Q: The target is a FAS1-like dehydratase domain-containing protein from Bacillaceae, possibly just one domain of it: MELLVGLKTEEIEVTVTEEMIQTYLKAIGEISSIGEGEAPITFLMTFWQKIKIPWLQCYEGFIHGEQMFELREPICAGSSYLCSISLTKRTRKRNLEFLVHTLTISNEGKLIGKATSTLIRKIA

The starting nanobody, numbered sequentially rather than by an antibody scheme, is: EVQLVESGGGLVQAGGSLRLSCVASGINLRNRILAWYRQPPGNERDWVATIAGSNTLYADSVKGRFTVSRDNAKNTLYLQMNSLEPEDTATYYCWDFHTDIWGQGTLVTVSS

Modelled complex:
Amino acid sequence: MELLVGLKTEEIEVTVTEEMIQTYLKAIGEISSIGEGEAPITFLMTFWQKIKIPWLQCYEGFIHGEQMFELREPICAGSSYLCSISLTKRTRKRNLEFLVHTLTISNEGKLIGKATSTLIRKIA
Amino acid sequence: EVQLVESGGGLVQAGGSLRLSCVASGINLRNRILAWYRQPPGNERDWVATIAGSNTLYADSVKGRFTVSRDNAKNTLYLQMNSLEPEDTATYYCWDFHTDIWGQGTLVTVSS
């Protein structure tokens, strides 16, 4: 598969539960927030892990360059979100290649948040 | 306004060492994707090294001899160059991925 900007995974639906939020908070050591019903912005990466990216099945040769987050509304227990990952930028700067992928989550057609990941590799 | 200013270049004998600095203003270098490039006389600009978070990459020609690092308190990117060879003679530039901005460059001359 040729790597073209605009490639998009299938959308998946994720229903967020209090248990999912509590499990995440315990994993990162944020016990004081347990029971508030809202997820921290970094919770977006748990959606990333649920999505297969057909054109990026091996990370060999890449380093992770950057992780950015944007959240327009809280991620709440009891809500369902549609999620997908797109290849949003591909840049070559001499012997380096940068692949930028963006996770987008939405609820009823409204953008809720994004997580953006930049991968870097050497090219000949 | 974003600026990157390189310094530390000069004349050095083969086998010697230099440390280049790139001081940034208008941006915070913490956790940014930053790189060193070099342009040998009469040639195109080539990639040397990249730092991104705690990760680094090096061109094969400099691996083991050069080290890229960052001092967040001084908002400065460094390139430590050891075991310099005449082939390392070039103008060295720092570059920021997000802004696509280059510094003005600092000349390194390695004599045999």

Where do they meet?

A: On the target's strand residues Ile63 to Glu66, Lys89, Thr91, Lys93, Leu96, Phe98, Val100, Thr118 and Ile120 to Lys122, plus loop residues Arg94 and Asn95. All structures and binding effects here are a model's predictions, not measurements.

Q: The binder's Ala52, in CDR2, rests against target Gly65. Is Ala52→Val predicted to be a better binder, a worse one, or equivalent?

A: Far worse, with no reliable placement on the target. Glycine has no side chain, so Ala52 lies against backbone, probably leaving no room for a branched residue.

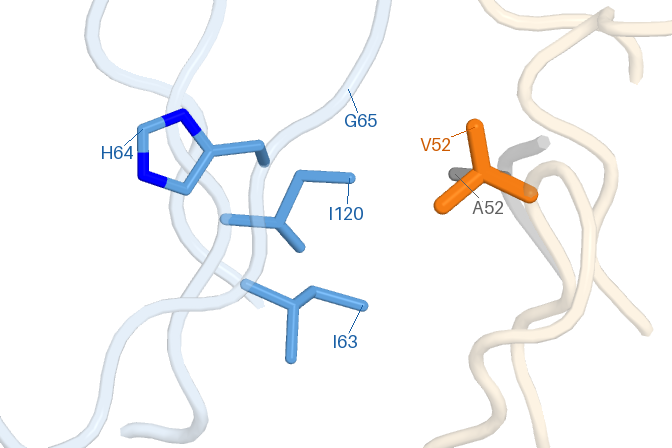
Ala52→Val near Ile63, His64, Gly65 and Ile120, with the old side chain gray, the new one orange and target residues blue. Here and below, any dashes link polar atoms that lie close in one sampled model; some don't hold up in repeat predictions, and the text doesn't count them.

Q: The binder's Asp100, in CDR3, forms a salt bridge with target Lys93. How does Asp100→Phe fare against the starting design?

A: It is predicted to fare far worse, and its position becomes uncertain. An uncharged ring cannot replace the salt bridge, and its bulk may add to the problem.

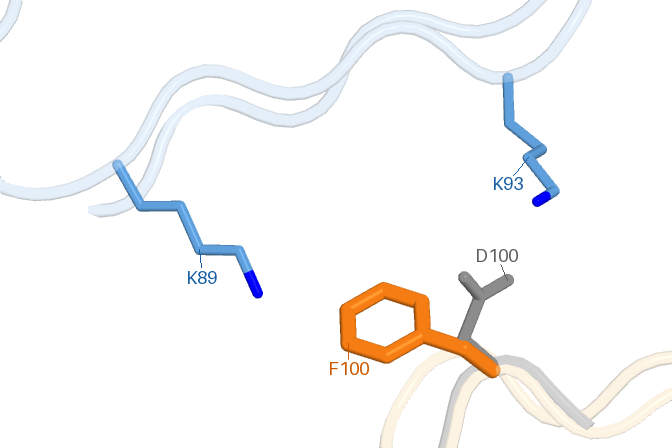
Asp100→Phe laid onto the earlier design's pose, beside target Lys89 and Lys93.

Q: The binder's Ile33, in CDR1, contacts target Gly65, Glu66, Thr118 and Ile120. Does Ile33→Leu bind more tightly when combined with Asp100→Glu at the Lys93 salt bridge?

A: No; predicted binding is much weaker, with no dependable pose. Hydrophobicity and charge are preserved, so shape or reach may matter, but either mutation could be responsible.

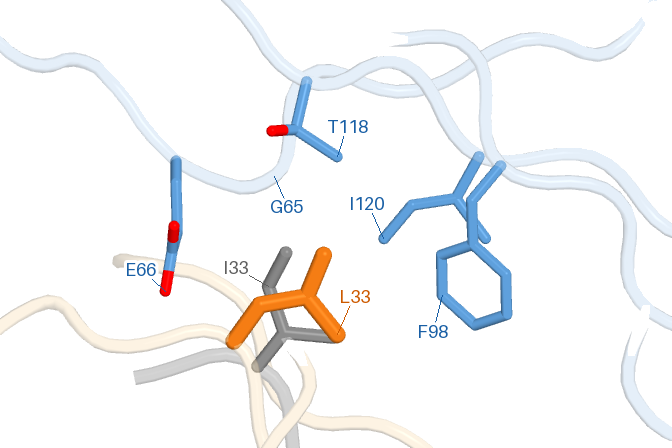
Ile33→Leu among target Gly65, Glu66, Phe98, Thr118 and Ile120.

Q: The binder's Leu57, in CDR2, lies against target Ile63 and Lys122. Would Leu57→Gln help or hurt?

A: It is expected to hurt, and the complex is no longer modelled with confidence. A polar amide is probably a poor partner for hydrophobic Ile63.

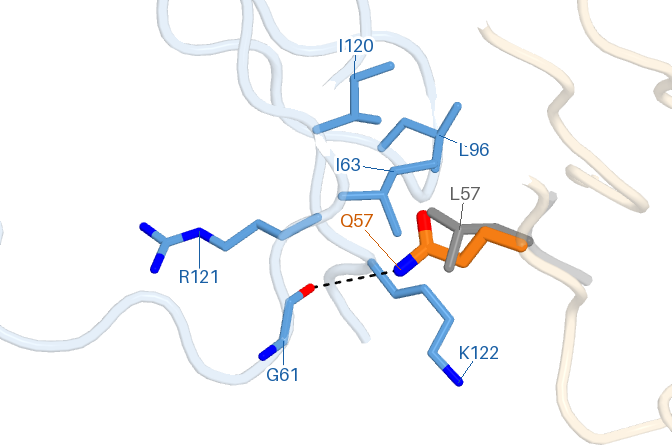
Leu57→Gln near target Ile63, Leu96, Ile120 and Lys122.

Q: The binder's Asn31, in CDR1, only grazes target Gly65 and Glu66. Is binding better after Asn31→His?

A: Not better; about unchanged in the prediction. Histidine brushes the same two residues, suggesting a peripheral position. The starting design remains the current lead.

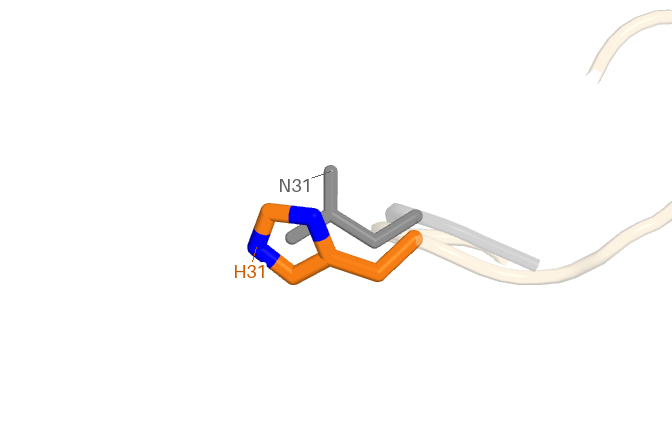
Asn31→His, with no target residue close enough to be drawn.

Q: Would Ile33→Phe with Leu34→Val outcompete the current lead? Binder Ile33 covers the target patch around Gly65 and Ile120, while Leu34 has no consistent contact.

A: No, it is predicted to lose heavily, with no convincing fit. The ring may crowd that patch, or valine may disturb the nanobody's own packing; the two cannot be separated here.

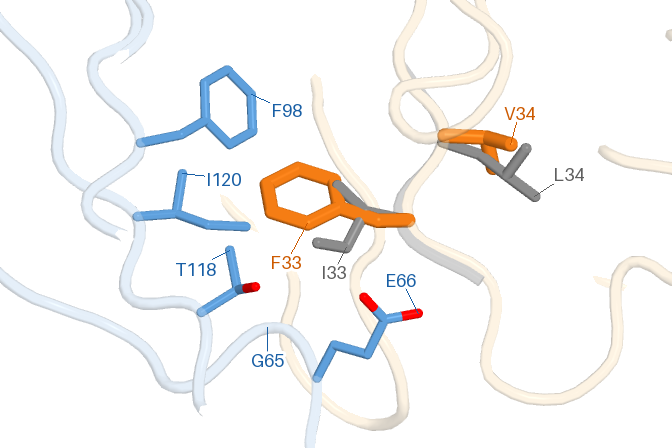
Ile33→Phe with Leu34→Val, laid onto the earlier design's pose near target Gly65, Glu66, Thr118 and Ile120.

Q: Back at binder Leu57, against target Ile63 and Lys122, evaluate Leu57→Thr: better, worse or equivalent?

A: A far worse binder by prediction, lacking a trustworthy pose. Threonine is shorter and more polar than leucine. Taken with glutamine, it suggests this spot needs both reach and nonpolar character.

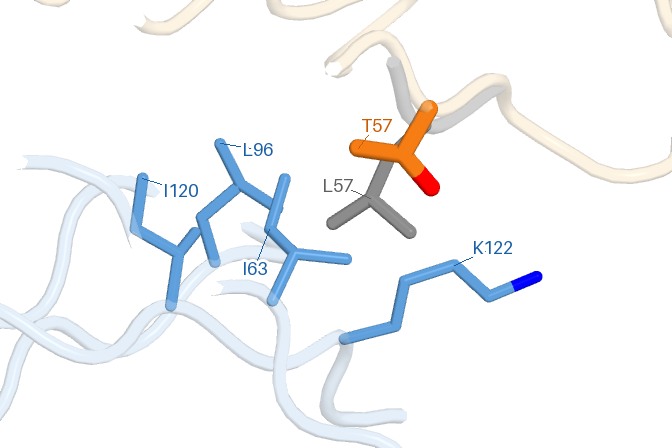
Leu57→Thr near target Ile63, Leu96, Ile120 and Lys122.

Q: The binder's Asn55, in CDR2, touches target Ile63 and hydrogen-bonds to the backbone of His64. How does Asn55→Ser fare?

A: It fares worse in the model. Serine keeps the Ile63 contact but loses the hydrogen bond, probably because it is too short to reach the strand's backbone.

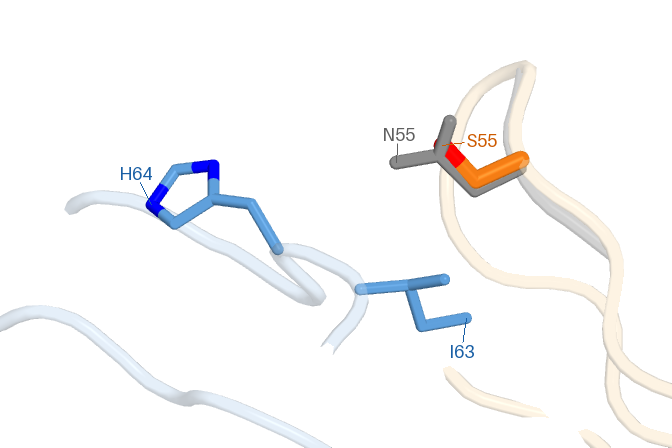
Asn55→Ser beside target Ile63 and His64.

Q: The binder's Gly53, also in CDR2, makes only glancing contact with target Gly65. Does Gly53→Asn bind more tightly?

A: No, predicted binding is essentially unchanged, so the mutation is not kept. Asparagine does add a hydrogen bond to the backbone of Gly65, but the cost of shedding water or losing glycine's flexibility may offset it.

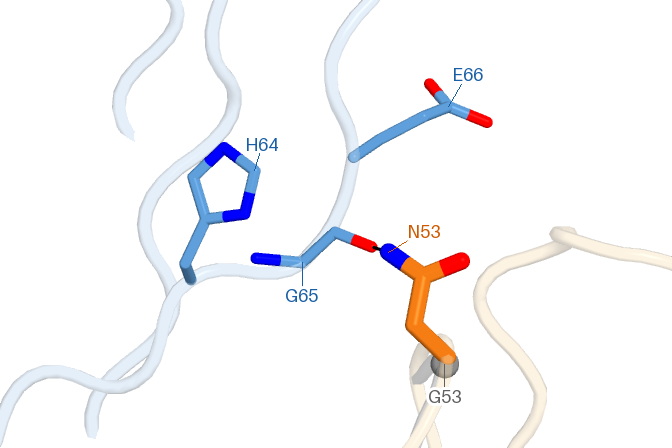
Gly53→Asn beside target His64, Gly65 and Glu66.

Q: The binder's Ala35 has no lasting target contact, and Leu57 meets target Ile63 and Lys122. Would Ala35→Val with Leu57→Met help or hurt?

A: They are predicted to help, and both enter the current lead. Val35 reaches target Leu96, while Met57 keeps Ile63 and trades Lys122 for Ile120. Binder Trp47 gains a backbone hydrogen bond to target Asn95. Meanwhile binder Tyr37 stops packing against target Lys93, and binder Glu44 and Arg45 lose their salt bridge and backbone hydrogen bond, respectively, to target Arg94. Better hydrophobic coverage plausibly outweighs those losses, though neither mutation can be credited alone.

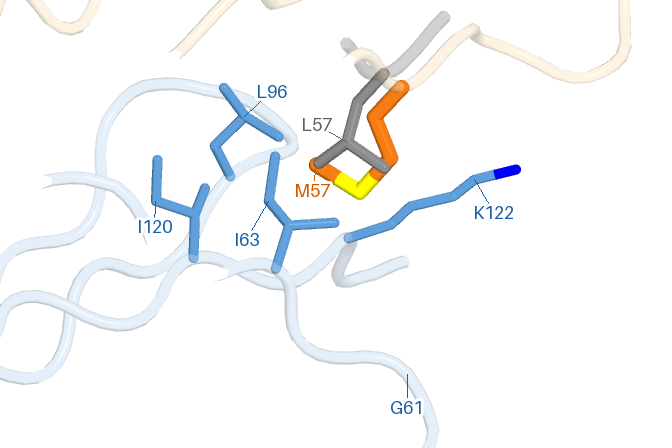
Leu57→Met near target Ile63, Leu96, Ile120 and Lys122.

Q: The binder's Phe97, in CDR3, sits against target Phe98 and Thr118. Is binding better after Phe97→Glu?

A: No, it is modelled as worse. Glutamate still touches Phe98 but loses Thr118 and brings a negative charge close to target Glu66. Repulsion and the missing ring are both likely costs.

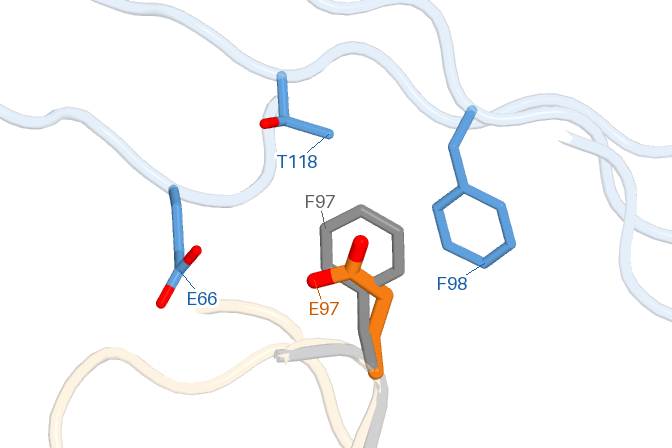
Phe97→Glu near target Glu66, Phe98 and Thr118.

Q: In the current lead, binder Asn55 contacts target Ile63 and bonds to the His64 backbone, while binder His98 just skims target Glu66. Would Asn55→Thr with His98→Asn outcompete it?

A: No, it would be expected to lose. Asn98 hydrogen-bonds to Glu66 and binder Phe97 picks up target Val100, but Thr55 retains only the Ile63 contact. The missing His64 bond echoes the serine design and is a plausible cause, although His98→Asn may contribute.

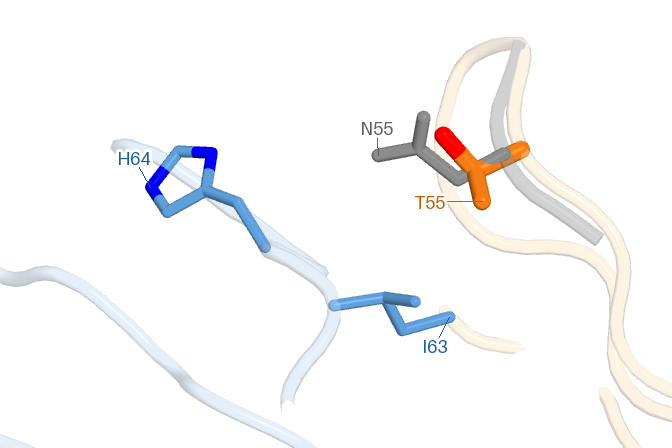
Asn55→Thr beside target Ile63 and His64.

Q: Evaluate Phe97→Tyr, at the binder ring that meets target Phe98 and Thr118: better, worse or equivalent?

A: A better binder in the prediction, so Tyr97 joins Val35 and Met57 in the current lead. It stays against Phe98, loses Thr118 and shows no new hydrogen bond, so the contacts do not explain the gain. The hydroxyl may simply suit the polar surroundings.

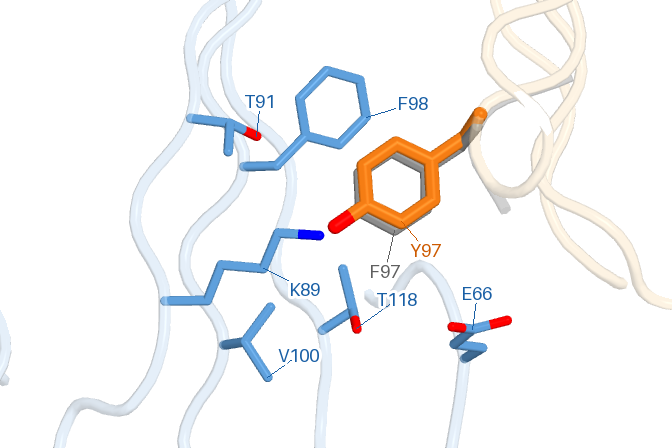
Phe97→Tyr near target Glu66, Lys89, Thr91, Phe98, Val100 and Thr118.

Q: Binder Val35 now touches target Leu96, and binder Tyr97 touches target Phe98. How does Val35→Ser with Tyr97→Leu fare?

A: Far worse, according to the model, which cannot place it reliably. A small polar residue facing Leu96 and the loss of a ring facing Phe98 could each weaken the hydrophobic contact.

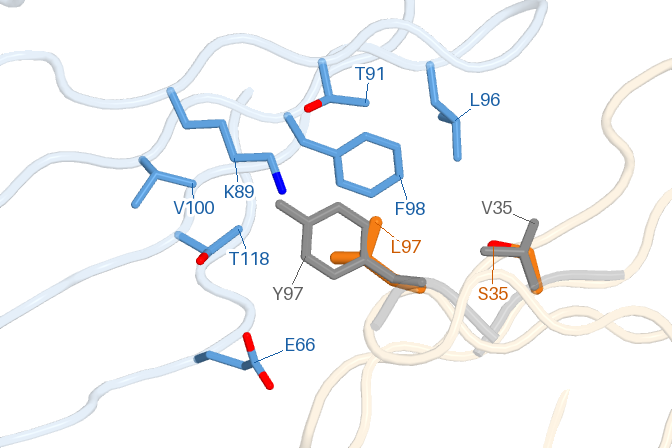
Tyr97→Leu with Val35→Ser, near target Leu96, Phe98, Val100 and Thr118.

Q: Does Tyr97→Leu, opposite target Phe98, bind more tightly when paired with Asn31→Ser? Binder Asn31 has no stable contact in the current lead.

A: No; computed binding is much weaker. Ser31 only brushes target Glu66, and Leu97 still meets Phe98. Since position 31 tolerated histidine and both Leu97 designs drop sharply, losing the aromatic ring is the likelier cause, though it is never tested alone.

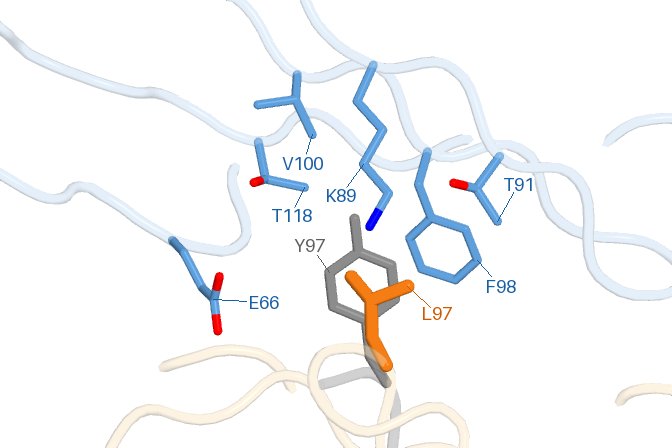
Tyr97→Leu near target Glu66, Thr91, Phe98, Val100 and Thr118.

Q: The binder's Trp95, in CDR3, spans target Lys93 and Phe98. Would Trp95→Tyr help or hurt?

A: It is predicted to hurt. Tyrosine keeps Lys93 but lets go of Phe98, suggesting that it takes tryptophan's broader double ring to cover both.

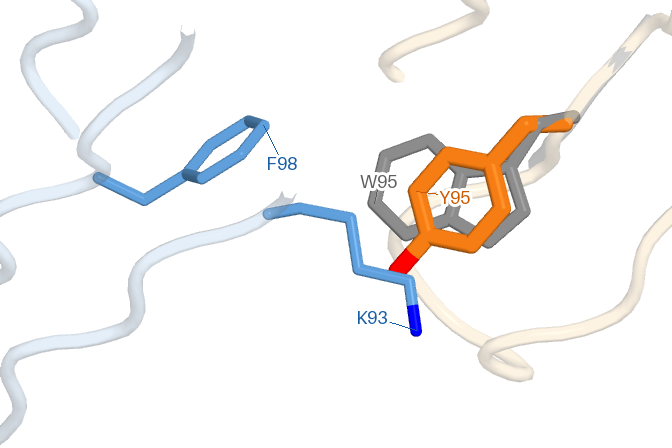
Trp95→Tyr beside target Lys93 and Phe98.

Q: Binder Ile33 still contacts target Gly65, Glu66, Thr118 and Ile120. Is binding better after Ile33→Asn?

A: No, it is predicted to be far worse. Yet asparagine keeps all four contacts and hydrogen-bonds to the Glu66 backbone, while binder Tyr97 gains target Thr91 and binder His98 gains target Met68. The contacts alone do not explain the drop; burying a polar amide in place of a hydrophobic side chain may cost more than they repay.

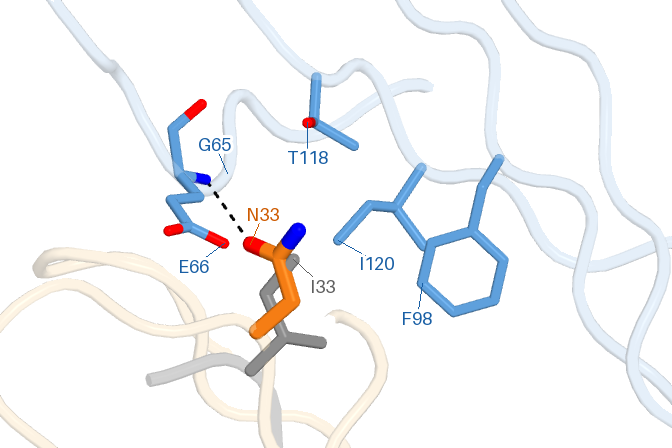
Ile33→Asn among target Gly65, Glu66, Phe98, Thr118 and Ile120.

Q: Which design is best overall?

A: The one carrying Ala35→Val, Leu57→Met and Phe97→Tyr. It is predicted to bind far better than the starting design, with moderate confidence in the interface. Its sequence is: EVQLVESGGGLVQAGGSLRLSCVASGINLRNRILVWYRQPPGNERDWVATIAGSNTMYADSVKGRFTVSRDNAKNTLYLQMNSLEPEDTATYYCWDYHTDIWGQGTLVTVSS

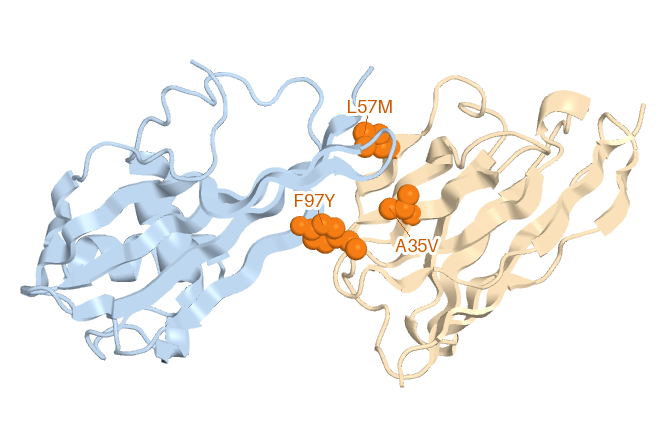
The whole final complex, with the target pale blue, the binder pale orange and side chains that differ from the start as orange spheres.

Q: What does this target want from a binder?

A: The predictions favor well-fitted nonpolar side chains across its strands: binder Ile33 over target Gly65, Thr118 and Ile120, and Val35 and Met57, supported as a pair, against Leu96, Ile63 and Ile120. Target Phe98 appears to want aromatic partners, with tryptophan at binder position 95 and tyrosine at 97.

They also favor keeping binder Ala52 small against Gly65, Asn55 bonded to the His64 backbone, and Asp100 paired with target Lys93. In the framework, binder Trp47 lies against target Asn95, Leu96 and Lys122, Asp60 pairs with Lys122, and Tyr37 and Trp102 meet Lys93, though none of these four is tested by mutation. Binder positions 31 and 53 look tolerant.

The predictions argue against bulk at binder position 52, polar residues at 33 or 57, shorter side chains at 55, a smaller ring at 95, and a negative charge at 97 near target Glu66. An extra hydrogen bond is not, by itself, a reason to expect tighter binding.